# Substitutions in a minibinder against a SmpA/OmlA domain lipoprotein

The starting design is a helical minibinder of 90 residues, set against a SmpA/OmlA domain-containing lipoprotein from Nitrospirota.

Target: MKLAGTMRSLVVTAMFFSVMACSGPTLEVQKAQIRDNRIHFDGLTVQAFLDTWGKPAYTHRTRMQFFMLDDGNSMPRFRVPMGEPPQGWSTRIISEDSTFFGYPDRGELLGFVDDRLIYREQVPEAEVHSVAKMWAREDLFKTRLETPNAPTPAK

Starting design: MFENKEFKSEQELKDYIGELIEEYVEALQNDEEPDFDLLDEVVDAHESYFGKGSKLTLENLFQMVNQFLYLHDDLADEVLEDLVDQILSR

Predicted structure:
Amino acid sequence: MKLAGTMRSLVVTAMFFSVMACSGPTLEVQKAQIRDNRIHFDGLTVQAFLDTWGKPAYTHRTRMQFFMLDDGNSMPRFRVPMGEPPQGWSTRIISEDSTFFGYPDRGELLGFVDDRLIYREQVPEAEVHSVAKMWAREDLFKTRLETPNAPTPAK
Amino acid sequence: MFENKEFKSEQELKDYIGELIEEYVEALQNDEEPDFDLLDEVVDAHESYFGKGSKLTLENLFQMVNQFLYLHDDLADEVLEDLVDQILSR
């Protein structure tokens, strides 16, 4: 009769390895950090913000190029002047599927890659609305690309 | 509405693209829907003049103009000319 103890040991070991392989703050720790305004990059998730700040007024998903800053923040292309990035910003990265949240009442813009916060900027409420207009125009454009033979009517 | 265009100089192309971009932007500033056919014509005119050297795509152009509209609340003539110059350089 092999192995009731062995099966328990393997399950416990696998659980420990899974926990260690997924190391980083738990959701409850993340939520506590966000409530304390201790926002940091790569350790906070989309769900942690949803659970603490609630549903954002604006969401957007798009392919995005990011520029790394010395403080760990990653500035998305739409926040950078056209052309070359400012002096001192590190090499770019490109994410094929980035998520953005806009919280106008908080004056907060957030950007996530692989479910992890990599971009945060505090801006005036009016600027959150302006960013959302830009996102809405992009969404209209994507719809145009999905139906390339539906031209705007002449008139 | 958009005919096959041949341009005798880069300045002629710049003036034509400038008119199209201005019409596109003015509609948006008046809360009208974007007229993406104007952007298609900009791409076509750019390709007509530069041929295989043209690297302007509809997607690149849209993103350039959309970001420019976001960064500038009001497009003065000088700002619009800078945008058109950047489009030409693609």

Binder helix 3 lies along the target's helical stretch from E127 to L145. Its F62 rests against target R137, E138 and F141, its N66 hydrogen-bonds to R137 and the M134 backbone, and its Y70 hydrogen-bonds to R79 and E127. From binder helix 2, F36 meets target L140, F141 and R144.

All structures and binding outcomes here are computed, not measured. Each design is compared with its parent, the best design up to that point.

## M64E and Q67I

Binder M64 only grazes target M82, while binder Q67 touches M82 and hydrogen-bonds to the target's V80 backbone. Predicted binding is improved, and this design becomes the parent. E64 forms a salt bridge with target R77, I67 lies against R77 and F78, and binder Q63 gains hydrogen bonds to target T62 and R63. These gains apparently outweigh lost contacts with target R137 and L140, though neither substitution can be credited alone.

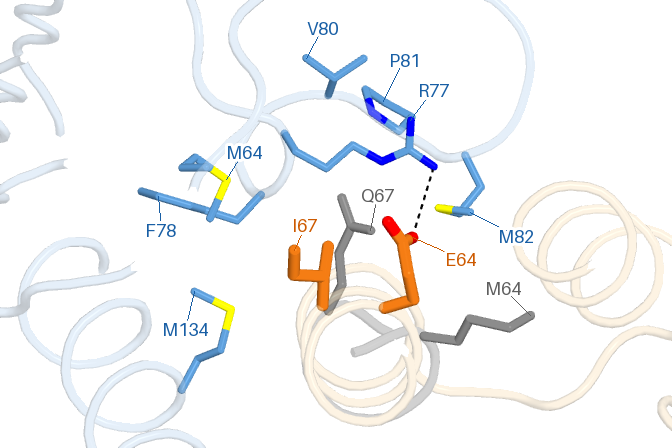
Q67I and M64E near target R77, F78 and M82, with old side chains gray, new ones orange and target residues blue. Only one of the repeated predictions is pictured each time, with dashes for its possible hydrogen bonds; the description keeps to bonds found in a majority of the models.

## F36L, Q63I and Q86M

In the parent, F36 touches target F141 and R144, Q63 hydrogen-bonds to target T62, R63 and E138, and Q86 meets target M82. The substitutions reduce predicted binding. L36 no longer reaches R144, I63 touches E138 without hydrogen bonding, and M86 makes only glancing contacts. Any of these losses may contribute.

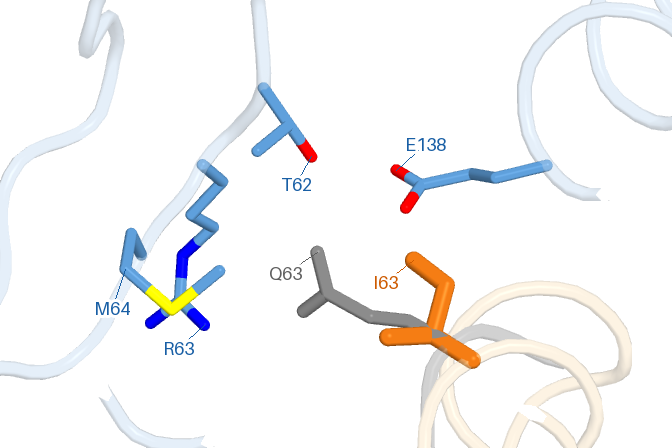
Q63I beside target T62, R63 and E138.

## F62V, Q63E, I67M and L69W

Binder F62 sits against target R137, E138 and F141, and Q63 bonds to T62, R63 and E138. Binder I67 touches target R77 and F78, and L69 brushes R137. Predicted binding is greatly reduced, and the binder cannot be placed reliably. Valine may be too small to replace the ring, and E63 could repel target E138.

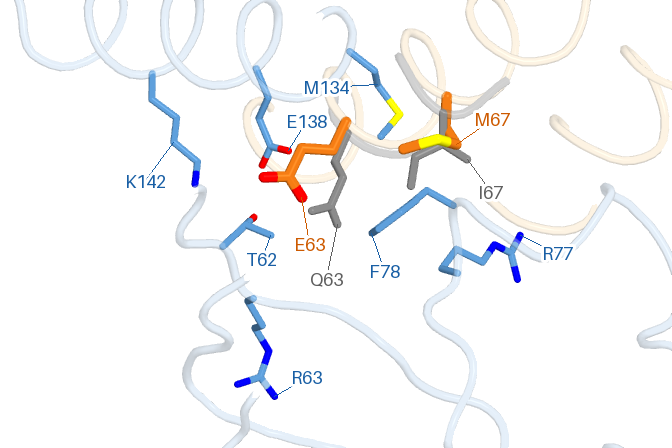
I67M and Q63E, overlaid on the parent's pose, near target R77, F78 and E138.

## I67E and Q86A

These substitutions replace the binder residues lying against target R77 and F78 (I67) and M82 (Q86). The result is a large reduction in predicted binding. E67 hardly reaches R77 despite their opposite charges, and A86 has no lasting contact. Binder E64 also loses its salt bridge, and Q63 its bonds to target T62 and R63. This patch seems to loosen more than new contacts at target L140 and R144 can offset.

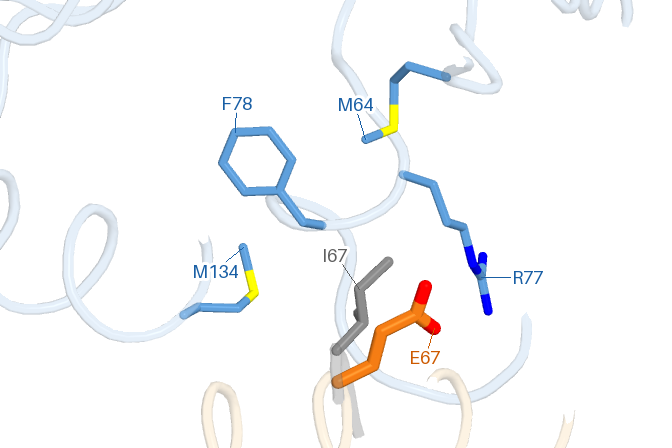
I67E beside target R77 and F78.

## F36Y, E59D, E64M and N66Y

Binder F36 contacts target F141 and R144, while E59 and E64 form salt bridges with target K142 and R77. Binder N66 bonds to target R137 and the M134 backbone. Predicted binding is sharply reduced, with no dependable binding arrangement. A bulky tyrosine probably cannot reproduce asparagine's short hydrogen bonds, although the other substitutions may share the cost.

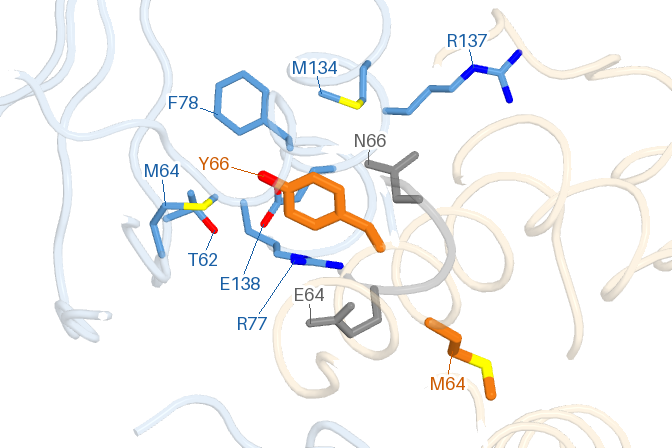
N66Y and E64M with target R77, M134 and R137.

## D82S and Q86F

Both positions lie in binder helix 4, where D82 skims target M82 and Q86 rests against it. Predicted binding is essentially unchanged, and the parent is kept. S82 makes no persistent contact, while F86 takes over the contact with M82. This edge of the interface appears tolerant.

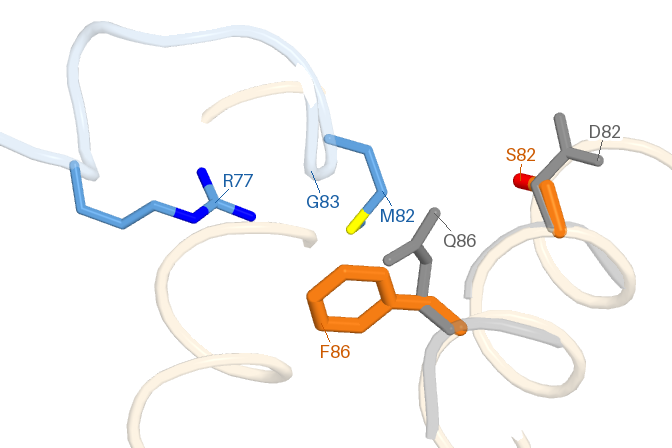
Q86F and D82S near target M82, with the parent overlaid on the new pose.

## D40E, L58F, F62L and L71F

Binder D40 lightly touches target P153, L58 meets F141, F62 spans R137, E138 and F141, and L71 meets P81. Predicted binding is much reduced, and no trustworthy complex emerges. As with F62V, the loss of the central aromatic ring is a plausible cause, but it is not tested alone.

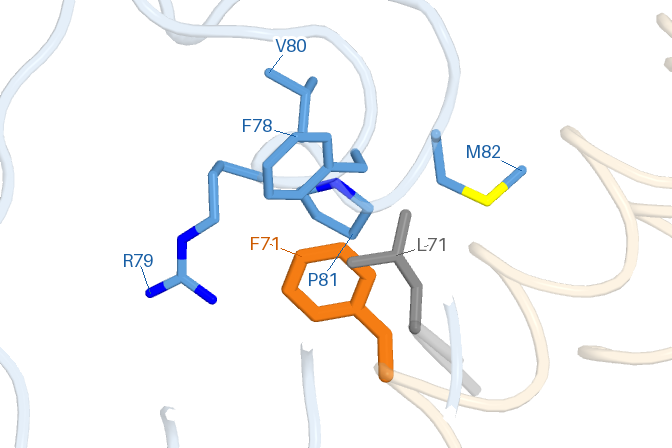
L71F beside target V80, P81 and M82.

## N66Q and L71E

Binder N66 hydrogen-bonds to target M134 and R137, and L71 lies against target P81. The pair greatly reduces predicted binding and leaves the binder's position uncertain. Glutamine keeps the amide but adds a methylene, which may push it past its partners. The charge at 71 could also matter.

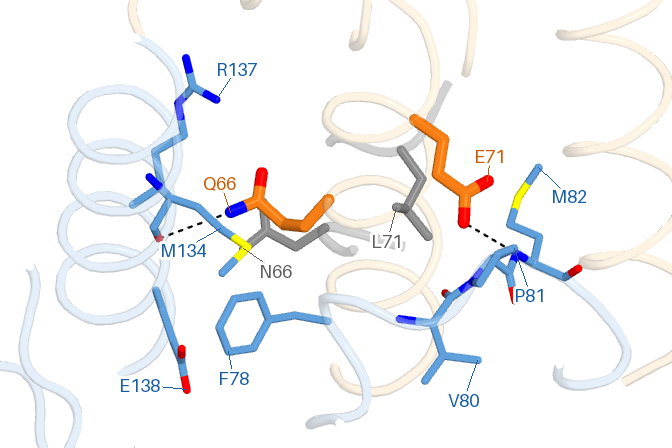
N66Q and L71E with target P81, M134 and R137.

## E10K, E59L and E64M

Binder E10 lies away from the interface. E59 pairs with target K142 but is also close to the like-charged E138, and E64 pairs with target R77. Predicted binding is improved, and the design becomes the parent. L59 settles against target F141 and K142, binder L71 gains contact with target V80, and neither K10 nor M64 holds a target contact. Trading possible repulsion for nonpolar contact at 59 is the likeliest explanation. The R77 salt bridge is evidently dispensable here.

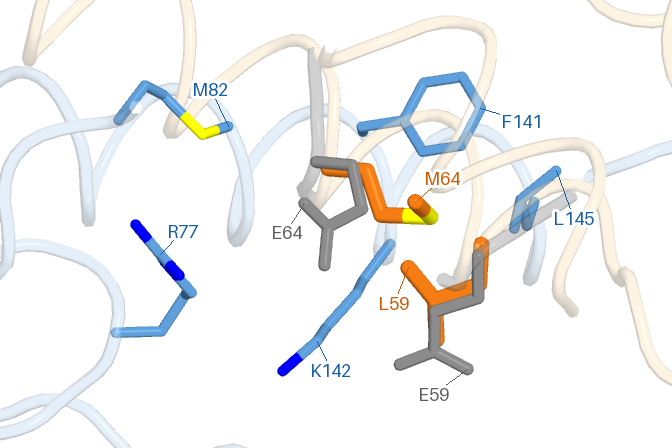
E59L and E64M with target R77, F141 and K142.

## N66Q and L71A

In the new parent, N66 bonds to the target's M134 backbone, and L71 touches target V80 and P81. Predicted binding is again greatly reduced, without a credible docked structure. N66Q has now fared badly alongside both a charged and a small residue at 71, which suggests that the longer amide is the problem.

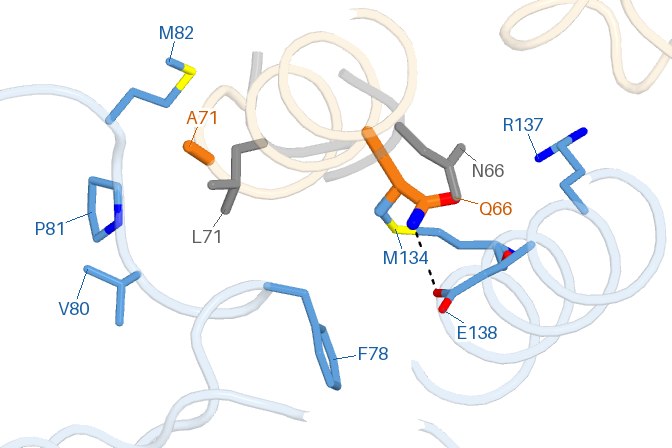
N66Q and L71A with target V80, P81 and M134.

## L58K, Q63M, I67Q and L71D

Binder L58 touches target F141, and Q63 bonds to target T62, R63 and E138. Binder I67 lies against target M64, R77 and F78, and L71 against V80 and P81. Together the substitutions improve predicted binding, and all are carried forward.

The binder shifts its position. K58 still meets target F141, M63 lies against E138, Q67 hydrogen-bonds to the F78 backbone, and D71 grazes M82. Elsewhere, binder L28 regains target R137, and E33 touches L140 and forms a salt bridge with R144, while L59 leaves K142. The gain probably reflects this new seating as a whole. It also shows that leucine at 71 is not essential, strengthening the case against N66Q.

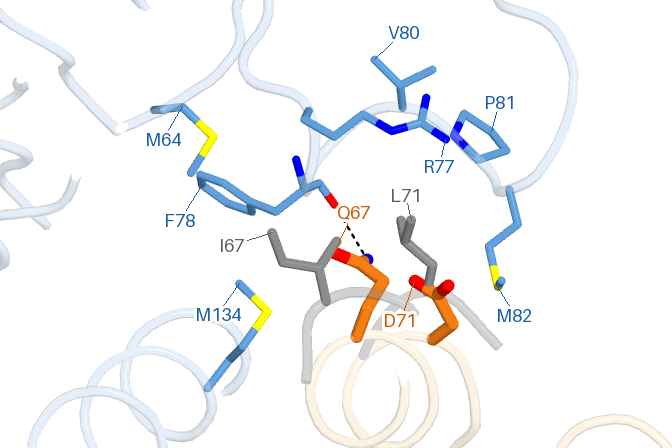
I67Q and L71D near target F78, P81 and M82.

## L39F and Y70I

Binder L39 has only slight contact with target F141. Y70 hydrogen-bonds to target R79 and E127 and nestles against S130, V131 and M134. Predicted binding is severely reduced, and the complex is no longer well defined. Isoleucine lacks both the hydroxyl and the ring's reach, which likely explains the loss, though crowding by F39 is possible.

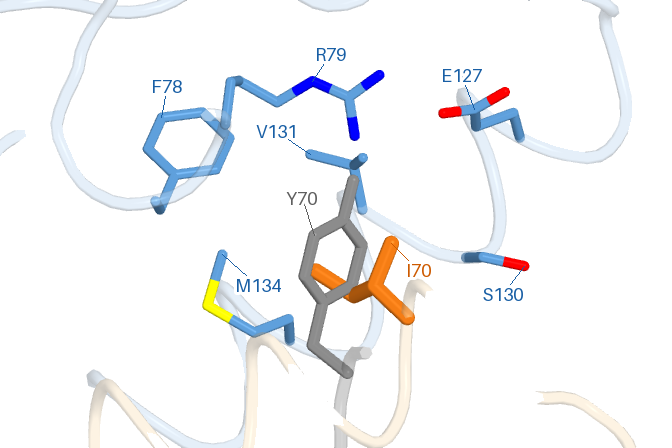
Y70I among target R79, E127, V131 and M134.

## Q67Y and D71K

Binder Q67 bonds to the backbone of target F78, while D71 just reaches M82. A large reduction in predicted binding follows. Y67 meets target P81 instead of F78, and K71 has no stable partner. Both isoleucine and glutamine at 67 touch F78 in the improved designs, so losing that contact may matter, as may the charge reversal near target R79.

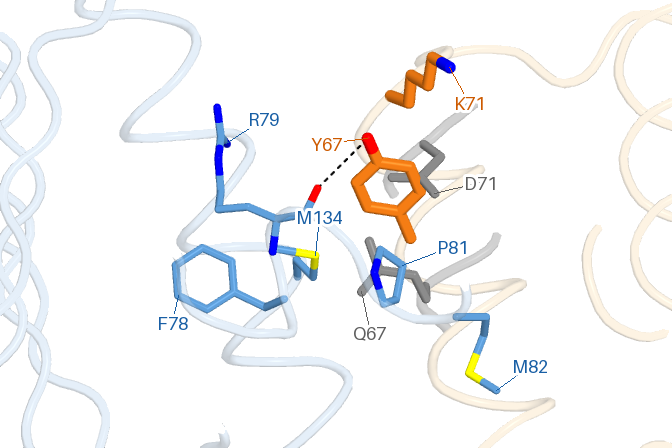
Q67Y and D71K near target F78, R79 and P81.

## F36I, M63R, Q67M and Q86F

Binder F36 covers target L140, F141 and R144, M63 touches E138, Q67 bonds to F78, and Q86 brushes M82. Predicted binding is greatly reduced, with no reliable placement of the binder. Q86F was tolerated earlier, so the lost ring at 36, the lost hydrogen bond at 67 and the bulky charge at 63 are likelier causes.

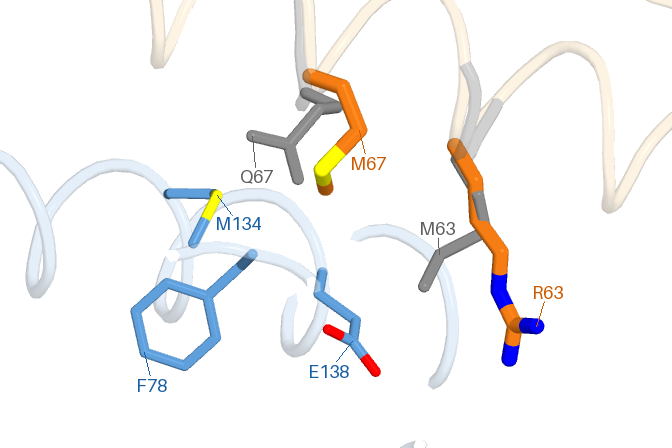
Q67M and M63R, overlaid on the parent's pose, near target F78 and E138.

## E33W and N66H

Binder E33 touches target L140 and pairs with R144, and N66 bonds to target M134 and R137. Here predicted binding is reduced drastically, and no convincing complex forms. Tryptophan cannot make the salt bridge, and histidine probably misplaces the hydrogen bonds at 66.

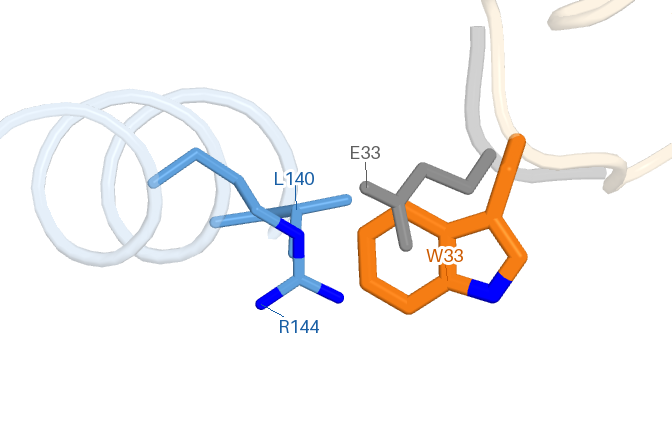
E33W, overlaid on the parent's pose, beside target L140 and R144.

## The final design

The best design overall is the one made by L58K, Q63M, I67Q and L71D.

Final design: MFENKEFKSKQELKDYIGELIEEYVEALQNDEEPDFDLLDEVVDAHESYFGKGSKLTKLNLFMMVNQFLYDHDDLADEVLEDLVDQILSR

It differs from the start by E10K, L58K, E59L, Q63M and L71D, with positions 64 and 67 back to their original residues. Its predicted binding is greatly improved over the start, and its interface is modelled with confidence.

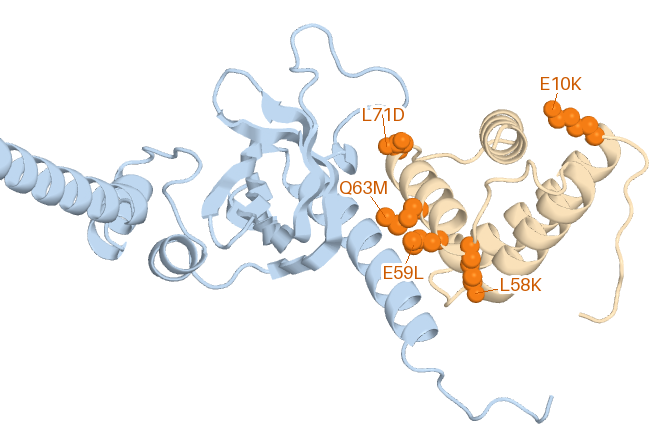
The final complex, with the target pale blue, the binder pale orange and side chains that differ from the start as orange spheres.

## What this target wants from a binder

The predictions favor a core on binder helix 3. It has phenylalanine at 62 against target R137, E138 and F141, asparagine at 66 bonded to R137 and the M134 backbone, and tyrosine at 70 reaching R79 and E127. Every design that alters one of these has greatly reduced predicted binding, though always alongside other substitutions. The evidence is strongest at 66.

Around this core, the predictions favor phenylalanine at binder 36 against target L140, F141 and R144, glutamate at 33 paired with R144, and glutamine or isoleucine at 67 against F78. Uncharged side chains at 59 and 63 appear to suit the surroundings of target E138. Binder positions 64, 82 and 86 allow some variation, and 58 and 71 can accept lysine and aspartate respectively when the binder shifts.

The predictions argue against replacing the rings at binder 36, 62 or 70 with aliphatic side chains, enlarging the residue at 66, or placing glutamate or tyrosine at 67.